# Mutating an antibody Fv against Venturia Gb

The target was Gb from Venturia: MSIQEKYDDAYKNAKNLKGGDQQDQLDFYGWAKVASGADFAEAKRPGGFDFQGKYKYGAWEKVVMAGLSKERAQEEYVKRFEELKNKHGLKA

The starting heavy (HC) and light (LC) variable domains, each numbered sequentially: VH: QVQLQQPGTELVKPGASVKLSCKASGYTFTDYFMHWVKQRPGQGLEWIGHIDPENGETNYNEKFKRMATLTVDKSSSTAYMQLSSLTSEDSAVYYCARNKPDLEELDDYWGQGTSVTVSS VL: EIQMTQTTSSLSASLGDRVTISCRASQDLEFFFNWYQQKPDGTVKLLIYYTTKLKSGVPSRFSGSGSGTDYSLTISNLEQEDIATYFCQQFYTSPYTFGGGTKLEIK

Modelled complex:
Amino acid sequence: MSIQEKYDDAYKNAKNLKGGDQQDQLDFYGWAKVASGADFAEAKRPGGFDFQGKYKYGAWEKVVMAGLSKERAQEEYVKRFEELKNKHGLKA
Amino acid sequence: QVQLQQPGTELVKPGASVKLSCKASGYTFTDYFMHWVKQRPGQGLEWIGHIDPENGETNYNEKFKRMATLTVDKSSSTAYMQLSSLTSEDSAVYYCARNKPDLEELDDYWGQGTSVTVSS
Amino acid sequence: EIQMTQTTSSLSASLGDRVTISCRASQDLEFFFNWYQQKPDGTVKLLIYYTTKLKSGVPSRFSGSGSGTDYSLTISNLEQEDIATYFCQQFYTSPYTFGGGTKLEIK
Repeated sequence: MSIQEKYDDAYKNAKNLKGGDQQDQLDFYGWAKVASGADFAEAKRPGGFDFQGKYKYGAWEKVVMAGLSKERAQEEYVKRFEELKNKHGLKA
Repeated sequence: QVQLQQPGTELVKPGASVKLSCKASGYTFTDYFMHWVKQRPGQGLEWIGHIDPENGETNYNEKFKRMATLTVDKSSSTAYMQLSSLTSEDSAVYYCARNKPDLEELDDYWGQGTSVTVSS
Repeated sequence: EIQMTQTTSSLSASLGDRVTISCRASQDLEFFFNWYQQKPDGTVKLLIYYTTKLKSGVPSRFSGSGSGTDYSLTISNLEQEDIATYFCQQFYTSPYTFGGGTKLEIK
């Protein structure tokens, strides 16, 4: 399978993971933004009261500042998905 | 040392207004949001709203929007909540609480609360 | 608005016990979830923020867990000072609602 096909499968099934913590969720968010080709220069900065937005914006920014390409972000997403699937399993 | 000083009690007549104070010390007042929380006797906590002391921007729980008004006085490092058109349902303890959301740590601190009694 | 439910309103335990307090949200909170302690004198303190993060100065016998709609606070090795009411709160979206509280008593 191509990396794009592996990523699409992982992305579709990530909601079915039986485990993972808040850092895993933020990491998936950041990688998915870059993996989808979203442009961080167009990202809306969260308002002062938008706590969810602050965490998500920071997660996306982290991946962008690390310089990950689209393909590298896809690879990181798939790697973490497989780790969590092996550790915790998937729902039916 | 962080302190949020609130008056202990307020006695108010039905239909009147009260302005509750929350005097901050021991930190930079404008760096933290100020929240207000209601607790009726023997009941849970209700979030009323918050204010950014830097610019005066507010965000209210819709339930309280027509009766509560949040303001600040930067020069005295004091936050205020005005409650209007009070009824017996508004008898409660009202807390102020500062916070500052951060990716690494939520820095939260609560005042001791003001007990408001609406006596009909 | 998001409803926060603590079905256990009070709970008794012995010193040294391990207790777990549960809270359920009406929708997925994506870990935007806190625990607060209210002492009998009315003093309120944050214990746990963002589901699992321990506030500075809070004893390590307190821990948080959960995801989605289901969250828990665990107190290991219960101490007398842990007599309090415990409230959950969501920080997913305004209004930032609280649970009804769970009062913990020591036998």

All structures and binding outcomes here were predicted by computation, not measured in an experiment.

## LC Phe32Ala

Alanine in place of LC Phe32, in CDR-L1, ranked far lower than the starting design, which remained the incumbent. The phenyl ring had rested against target Gln52 and Tyr55, and the mutant had no reliable pose. A methyl group was probably too small to cover that surface.

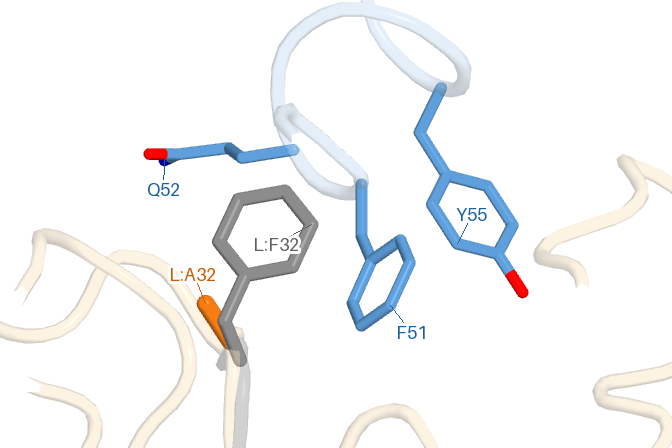
Alanine in place of LC Phe32 near target Phe51, Gln52 and Tyr55, with the old side chain gray, the new one orange and target residues blue. Only one of the repeated predictions is pictured each time, with dashes for its possible hydrogen bonds; only those that persist from model to model count as bonds in the text.

## HC Phe33Tyr and LC Phe32Trp

With tyrosine in place of HC Phe33 (CDR-H1) and tryptophan in place of LC Phe32, predicted affinity decreased sharply. HC Phe33 had contacted target Gly48, Phe49 and Phe51. Both side chains grew, but the complex became too uncertain to show whether either crowded the target.

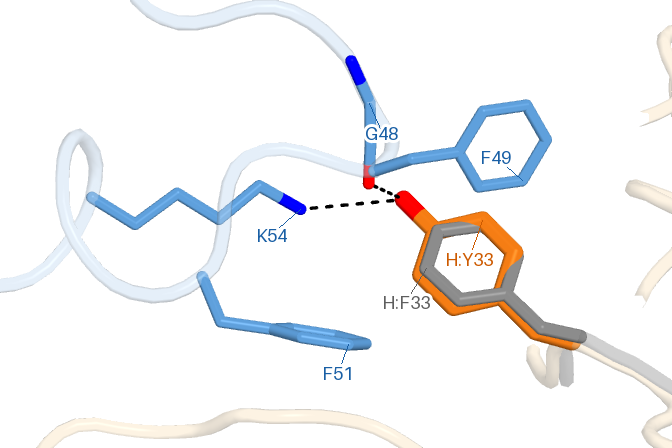
Tyrosine in place of HC Phe33, beside target Gly48, Phe49, Phe51 and Lys54.

## HC Asp52Asn

Asparagine in place of HC Asp52, in CDR-H2, left the ranking essentially unchanged and was not kept. The aspartate had touched target Phe49, whereas the asparagine made no consistent contact, suggesting that neither the charge nor the contact mattered much.

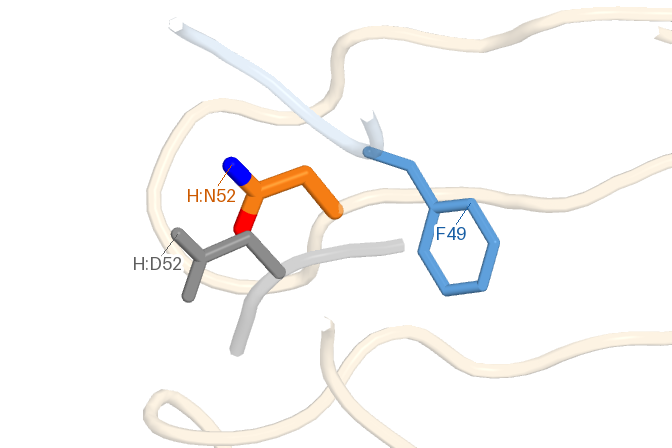
Asparagine in place of HC Asp52, near target Phe49.

## HC His50Trp

Tryptophan in place of HC His50, in CDR-H2, ranked far higher and became the incumbent. Histidine had met only target Phe49, while the larger indole also reached Gly48. The pose shifted: target Phe49 left HC Glu57 and Asn59 for HC His35, Asn99 and Pro101, and LC Phe91 lost target Phe51. The broader, more hydrophobic ring may have seated the target loop more snugly.

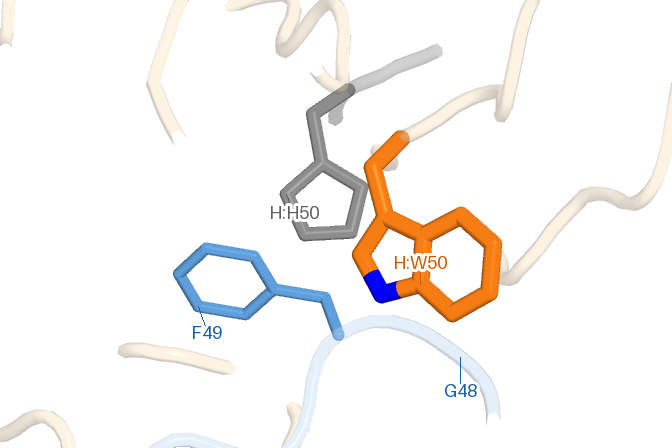
Tryptophan in place of HC His50, with target Gly48 and Phe49.

## HC Phe33Tyr, HC Pro101Met and LC Tyr49Trp

This mutant carried tyrosine in place of HC Phe33, methionine in place of HC Pro101 (CDR-H3) and tryptophan in place of LC Tyr49 (framework). Predicted affinity increased, and all three were carried forward.

HC Tyr33 still lay against target Gly48 and Phe49. HC Met101 gave up proline's contacts with target Phe49 and Asp50, kept Phe51 and Lys54, and added a backbone hydrogen bond to Lys54, perhaps because removing proline freed the backbone. LC Trp49 grazed target Tyr55, as the tyrosine had Phe51. LC Phe91 regained target Phe51, while HC Trp50 lost Gly48. No single mutation could be credited.

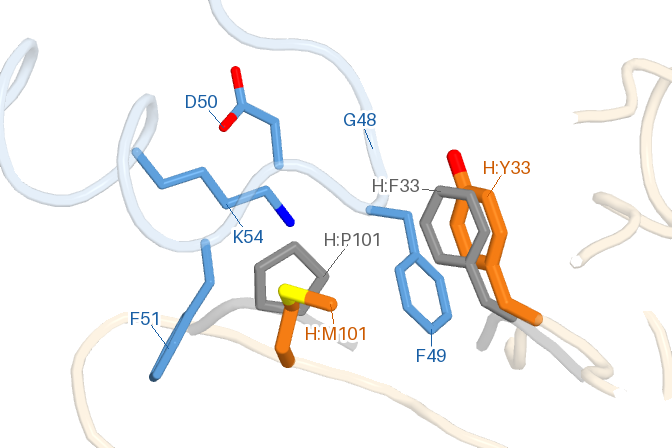
Methionine in place of HC Pro101 and tyrosine in place of HC Phe33, with target Gly48 through Phe51 and Lys54.

## HC Trp50His, HC Met101Ile and LC Trp49Tyr

Histidine in place of HC Trp50, isoleucine in place of HC Met101 and tyrosine in place of LC Trp49 together ranked far lower. HC His50 still met target Phe49, and LC Tyr49 stayed peripheral. HC Ile101 contacted target Phe49, Phe51 and Lys54 but lacked the backbone hydrogen bond, and HC Leu103 lost its own to target Tyr55. Losing the HC indole and these bonds plausibly outweighed a backbone bond gained between LC Glu30 and target Gln25.

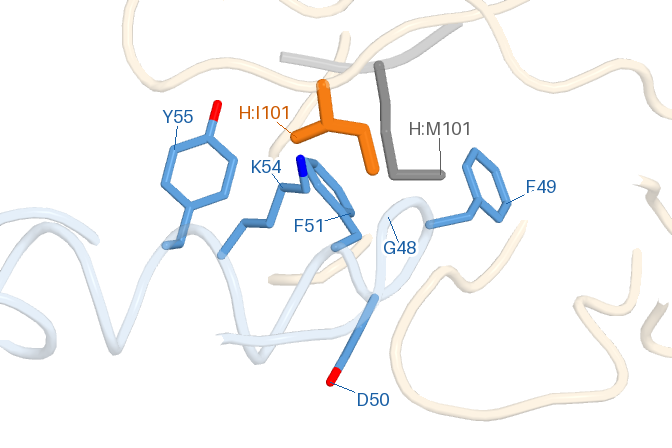
Isoleucine in place of HC Met101, with target Phe49, Phe51, Lys54 and Tyr55.

## HC Trp50Ile and LC Thr52Met

Predicted affinity decreased with isoleucine in place of HC Trp50 and methionine in place of LC Thr52 (CDR-L2). HC Ile50 touched target Phe49 and Phe51, but HC His35 and Asn99 lost Phe49, and HC Tyr33 exchanged target Gly48 for Phe51 and a hydrogen bond to Lys54. LC Met52 leaned on target Asp21 and Gln22 without threonine's hydrogen bond to Gln22. Either the missing ring or the missing hydroxyl could have been responsible.

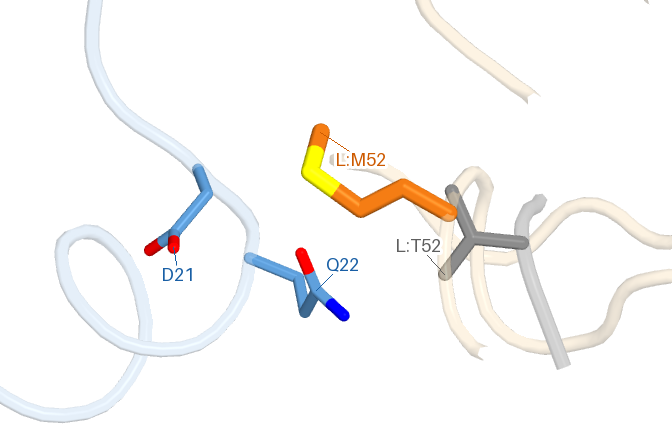
Methionine in place of LC Thr52, beside target Asp21 and Gln22.

## LC Phe31Asn and LC Thr52Ala

Asparagine in place of LC Phe31 (CDR-L1), with alanine in place of LC Thr52, ranked much lower. The ring had covered target Asp21, Gln22 and Gln25, whereas asparagine touched Gln22 and hydrogen-bonded to Gln25. Alanine lost the hydrogen bond to target Gln22, and LC Glu30 no longer packed against Gln25. The new polar contact apparently could not offset those losses.

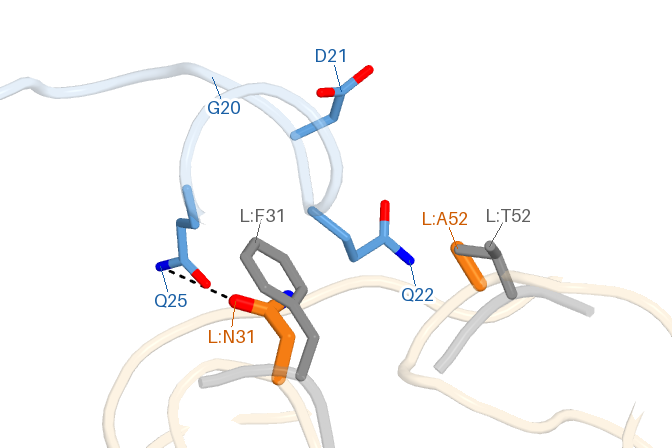
Asparagine in place of LC Phe31 and alanine in place of LC Thr52, with target Asp21, Gln22 and Gln25.

## LC Phe91Leu

Predicted affinity held about steady with leucine in place of LC Phe91, in CDR-L3, so the incumbent stayed. Both side chains contacted target Phe51, suggesting that this hydrophobic contact did not require an aromatic ring.

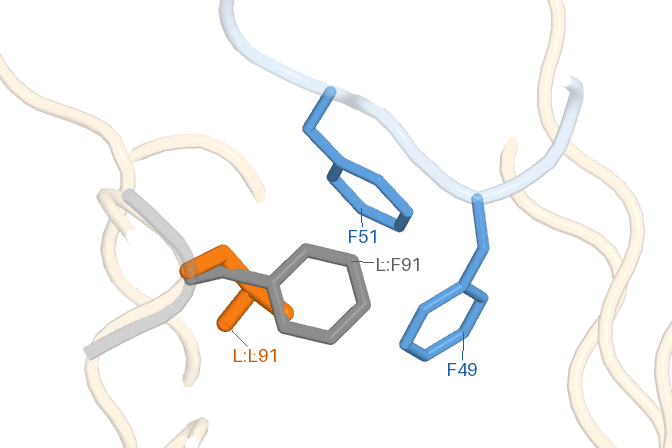
Leucine in place of LC Phe91, near target Phe49 and Phe51.

## HC Asn99Tyr and LC Phe91Tyr

A mutant with tyrosine in place of both HC Asn99 (CDR-H3) and LC Phe91 ranked higher and became the incumbent. The positions kept their respective partners, target Phe49 and Phe51. HC Trp50 regained target Gly48, while HC Met101 lost its backbone bond to Lys54. Another ring beside target Phe49 may have helped, though neither mutation was tested alone.

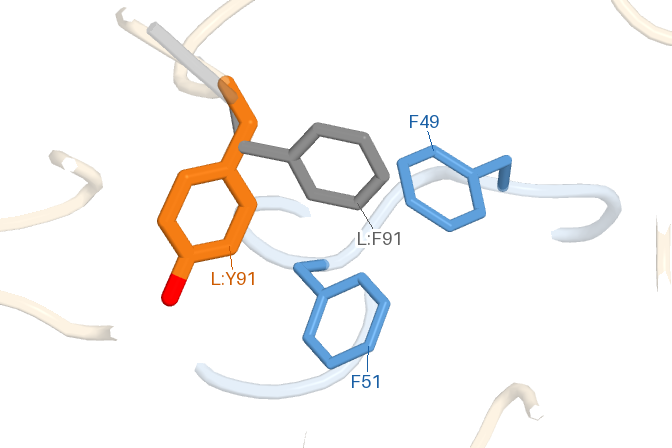
Tyrosine in place of LC Phe91, near target Phe49 and Phe51.

## HC Tyr33Ser and LC Phe32Ile

Serine in place of HC Tyr33 and isoleucine in place of LC Phe32 greatly decreased predicted affinity. The tyrosine had covered target Gly48 and Phe49 and hydrogen-bonded to the Gly48 backbone, but serine only brushed Phe49. LC Phe32 had spanned target Phe51, Gln52 and Tyr55, and isoleucine missed Tyr55. Target Phe51 also traded HC Leu106 for LC Tyr50. Either replacement may have been too small.

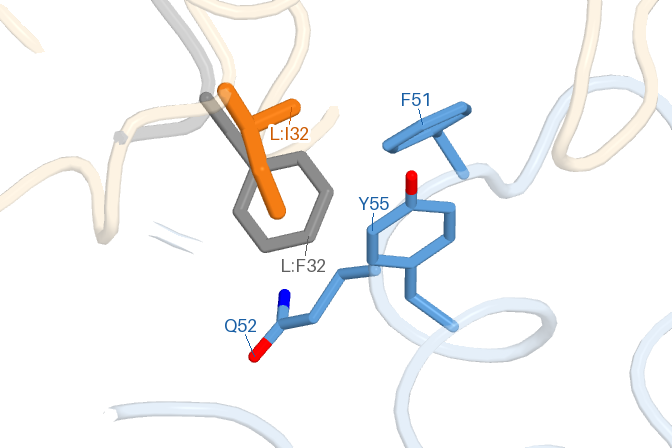
Isoleucine in place of LC Phe32, with target Phe51, Gln52 and Tyr55.

## HC Tyr33Asn, HC Leu103Pro and LC Phe32Tyr

Asparagine in place of HC Tyr33, proline in place of HC Leu103 (CDR-H3) and tyrosine in place of LC Phe32 ranked far lower. The leucine had packed against target Lys54 and Tyr55, with a backbone hydrogen bond to Tyr55. Proline might have distorted that loop, but three mutations and no dependable structure left the cause open.

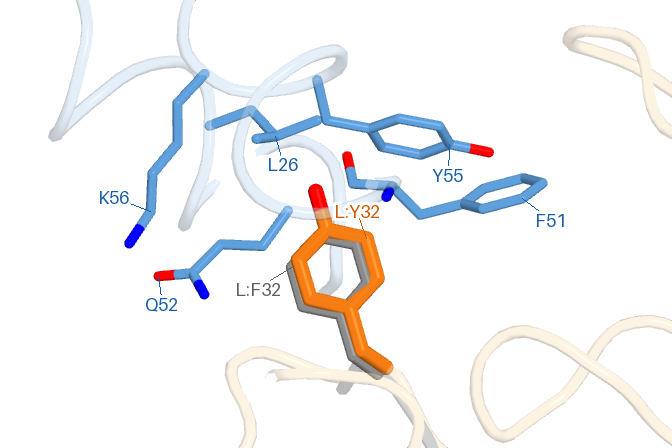
Tyrosine in place of LC Phe32, overlaid on the incumbent's pose near target Leu26, Phe51, Gln52, Tyr55 and Lys56.

## LC Phe32Val

Predicted affinity decreased steeply with valine in place of LC Phe32. Like isoleucine, valine kept target Phe51 and Gln52 but missed Tyr55. Target Phe51 exchanged HC Leu106 for LC Trp49 and Tyr50. LC Tyr92 lost its backbone bond to target Gln52, although LC Glu30 gained one to Gln25. This lone mutation suggested that hydrophobicity without the ring's reach was insufficient.

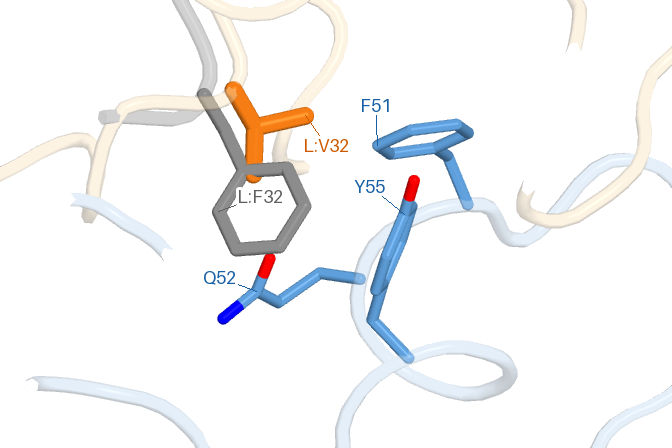
Valine in place of LC Phe32, with target Phe51, Gln52 and Tyr55.

## LC Glu30Tyr, LC Phe32Trp and LC Tyr50Ile

Combining tyrosine in place of LC Glu30 (CDR-L1), tryptophan in place of LC Phe32 and isoleucine in place of LC Tyr50 (CDR-L2) gave a mutant that ranked far lower. The glutamate had formed a salt bridge with target Lys56, and LC Tyr50 had lain against target Gln22 and Tyr55. Lost charge, lost packing or added bulk could each have mattered, but the mutant could not be placed with confidence.

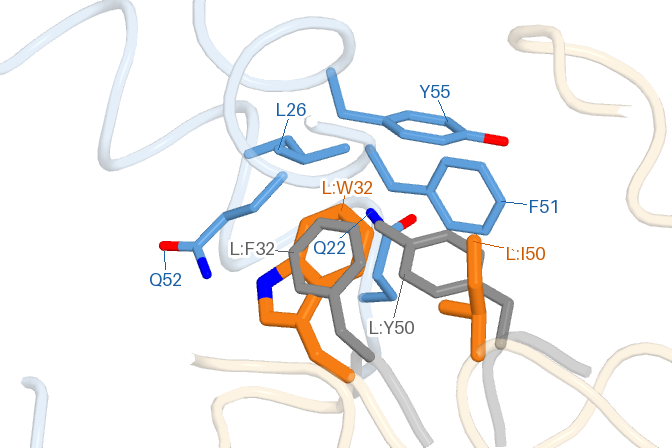
Tryptophan in place of LC Phe32 and isoleucine in place of LC Tyr50, with target Gln22, Leu26, Phe51, Gln52 and Tyr55.

## HC Tyr99Trp and LC Tyr91Ile

Tryptophan in place of HC Tyr99 and isoleucine in place of LC Tyr91 ranked lower. They still met target Phe49 and Phe51, respectively. However, HC Trp50 lost target Gly48, HC Met101 lost Phe49, and LC Tyr92 lost a hydrogen bond to Gln52, so the new shapes perhaps disturbed their neighbors.

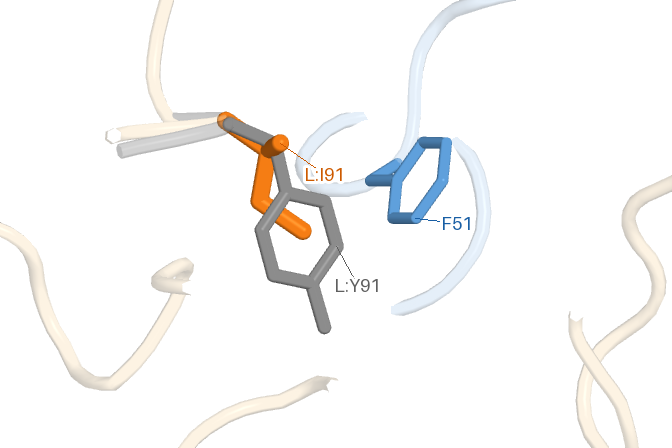
Isoleucine in place of LC Tyr91, beside target Phe51.

## LC Phe31Leu and LC Tyr50Phe

With leucine in place of LC Phe31 and phenylalanine in place of LC Tyr50, predicted affinity decreased greatly. Both original rings had contacted target Gln22, and no trustworthy pose emerged for the mutant. The contacts did not explain so large an effect from such conservative mutations.

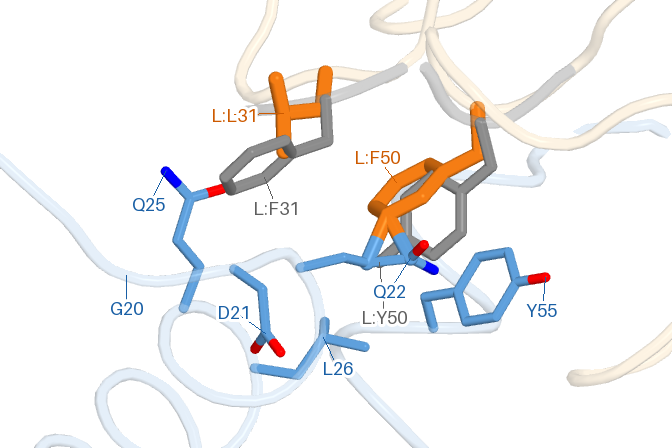
Leucine in place of LC Phe31 and phenylalanine in place of LC Tyr50, with target Asp21, Gln22, Gln25 and Tyr55.

## HC Lys100Val and HC Leu103Ile

Valine in place of HC Lys100 and isoleucine in place of HC Leu103 ranked far lower. The lysine had only skimmed target Phe51, while the leucine had engaged Lys54 and Tyr55. Two beta-branched residues might have reshaped CDR-H3, but the pose was too uncertain to tell.

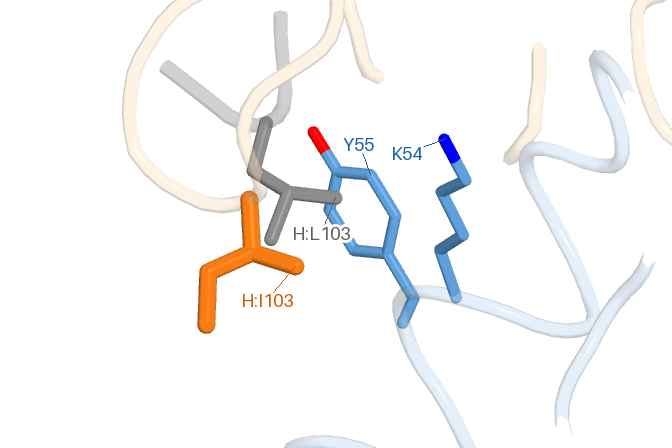
Isoleucine in place of HC Leu103, near target Lys54 and Tyr55.

## The final design

The best design ranked far higher than the start and had a confidently predicted interface. Its new residues were HC Tyr33, Trp50, Tyr99 and Met101, and LC Trp49 and Tyr91.

Final sequence: VH: QVQLQQPGTELVKPGASVKLSCKASGYTFTDYYMHWVKQRPGQGLEWIGWIDPENGETNYNEKFKRMATLTVDKSSSTAYMQLSSLTSEDSAVYYCARYKMDLEELDDYWGQGTSVTVSS VL: EIQMTQTTSSLSASLGDRVTISCRASQDLEFFFNWYQQKPDGTVKLLIWYTTKLKSGVPSRFSGSGSGTDYSLTISNLEQEDIATYFCQQYYTSPYTFGGGTKLEIK

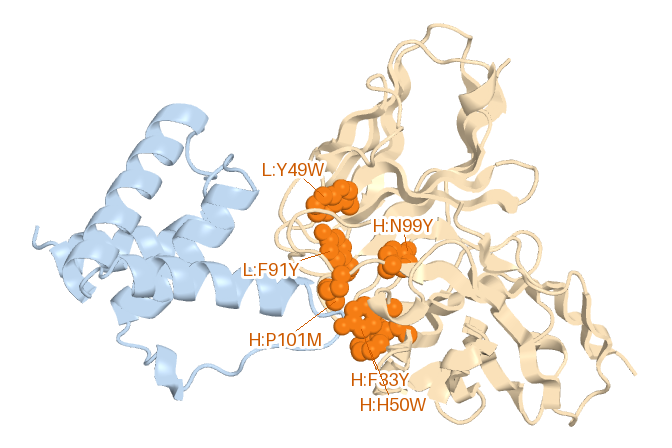
The final complex, with the target pale blue, the binder pale orange and side chains differing from the start as orange spheres.

## What Gb wanted from a binder

The predictions favored large aromatic and hydrophobic side chains around target Phe49 and Phe51. HC Trp50 gave the only gain isolated to one mutation, while HC Tyr33, Tyr99 and Met101 and LC Tyr91 were favored in combinations. Around target Tyr55, the preferred designs kept LC Phe32, LC Tyr50 and HC Leu103. They also kept the LC Phe31 ring over target Gln22 and Gln25, the LC Thr52 hydrogen bond to Gln22, and acidic LC Glu30 opposite target Lys56.

The predictions argued against shrinking HC positions 33 and 50 or replacing HC Leu103 or LC Phe31, although that evidence came mostly from combined mutations. The clearest thing to avoid was replacing LC Phe32: alanine and valine each ranked far lower alone, as did every combination with isoleucine, tyrosine or tryptophan there.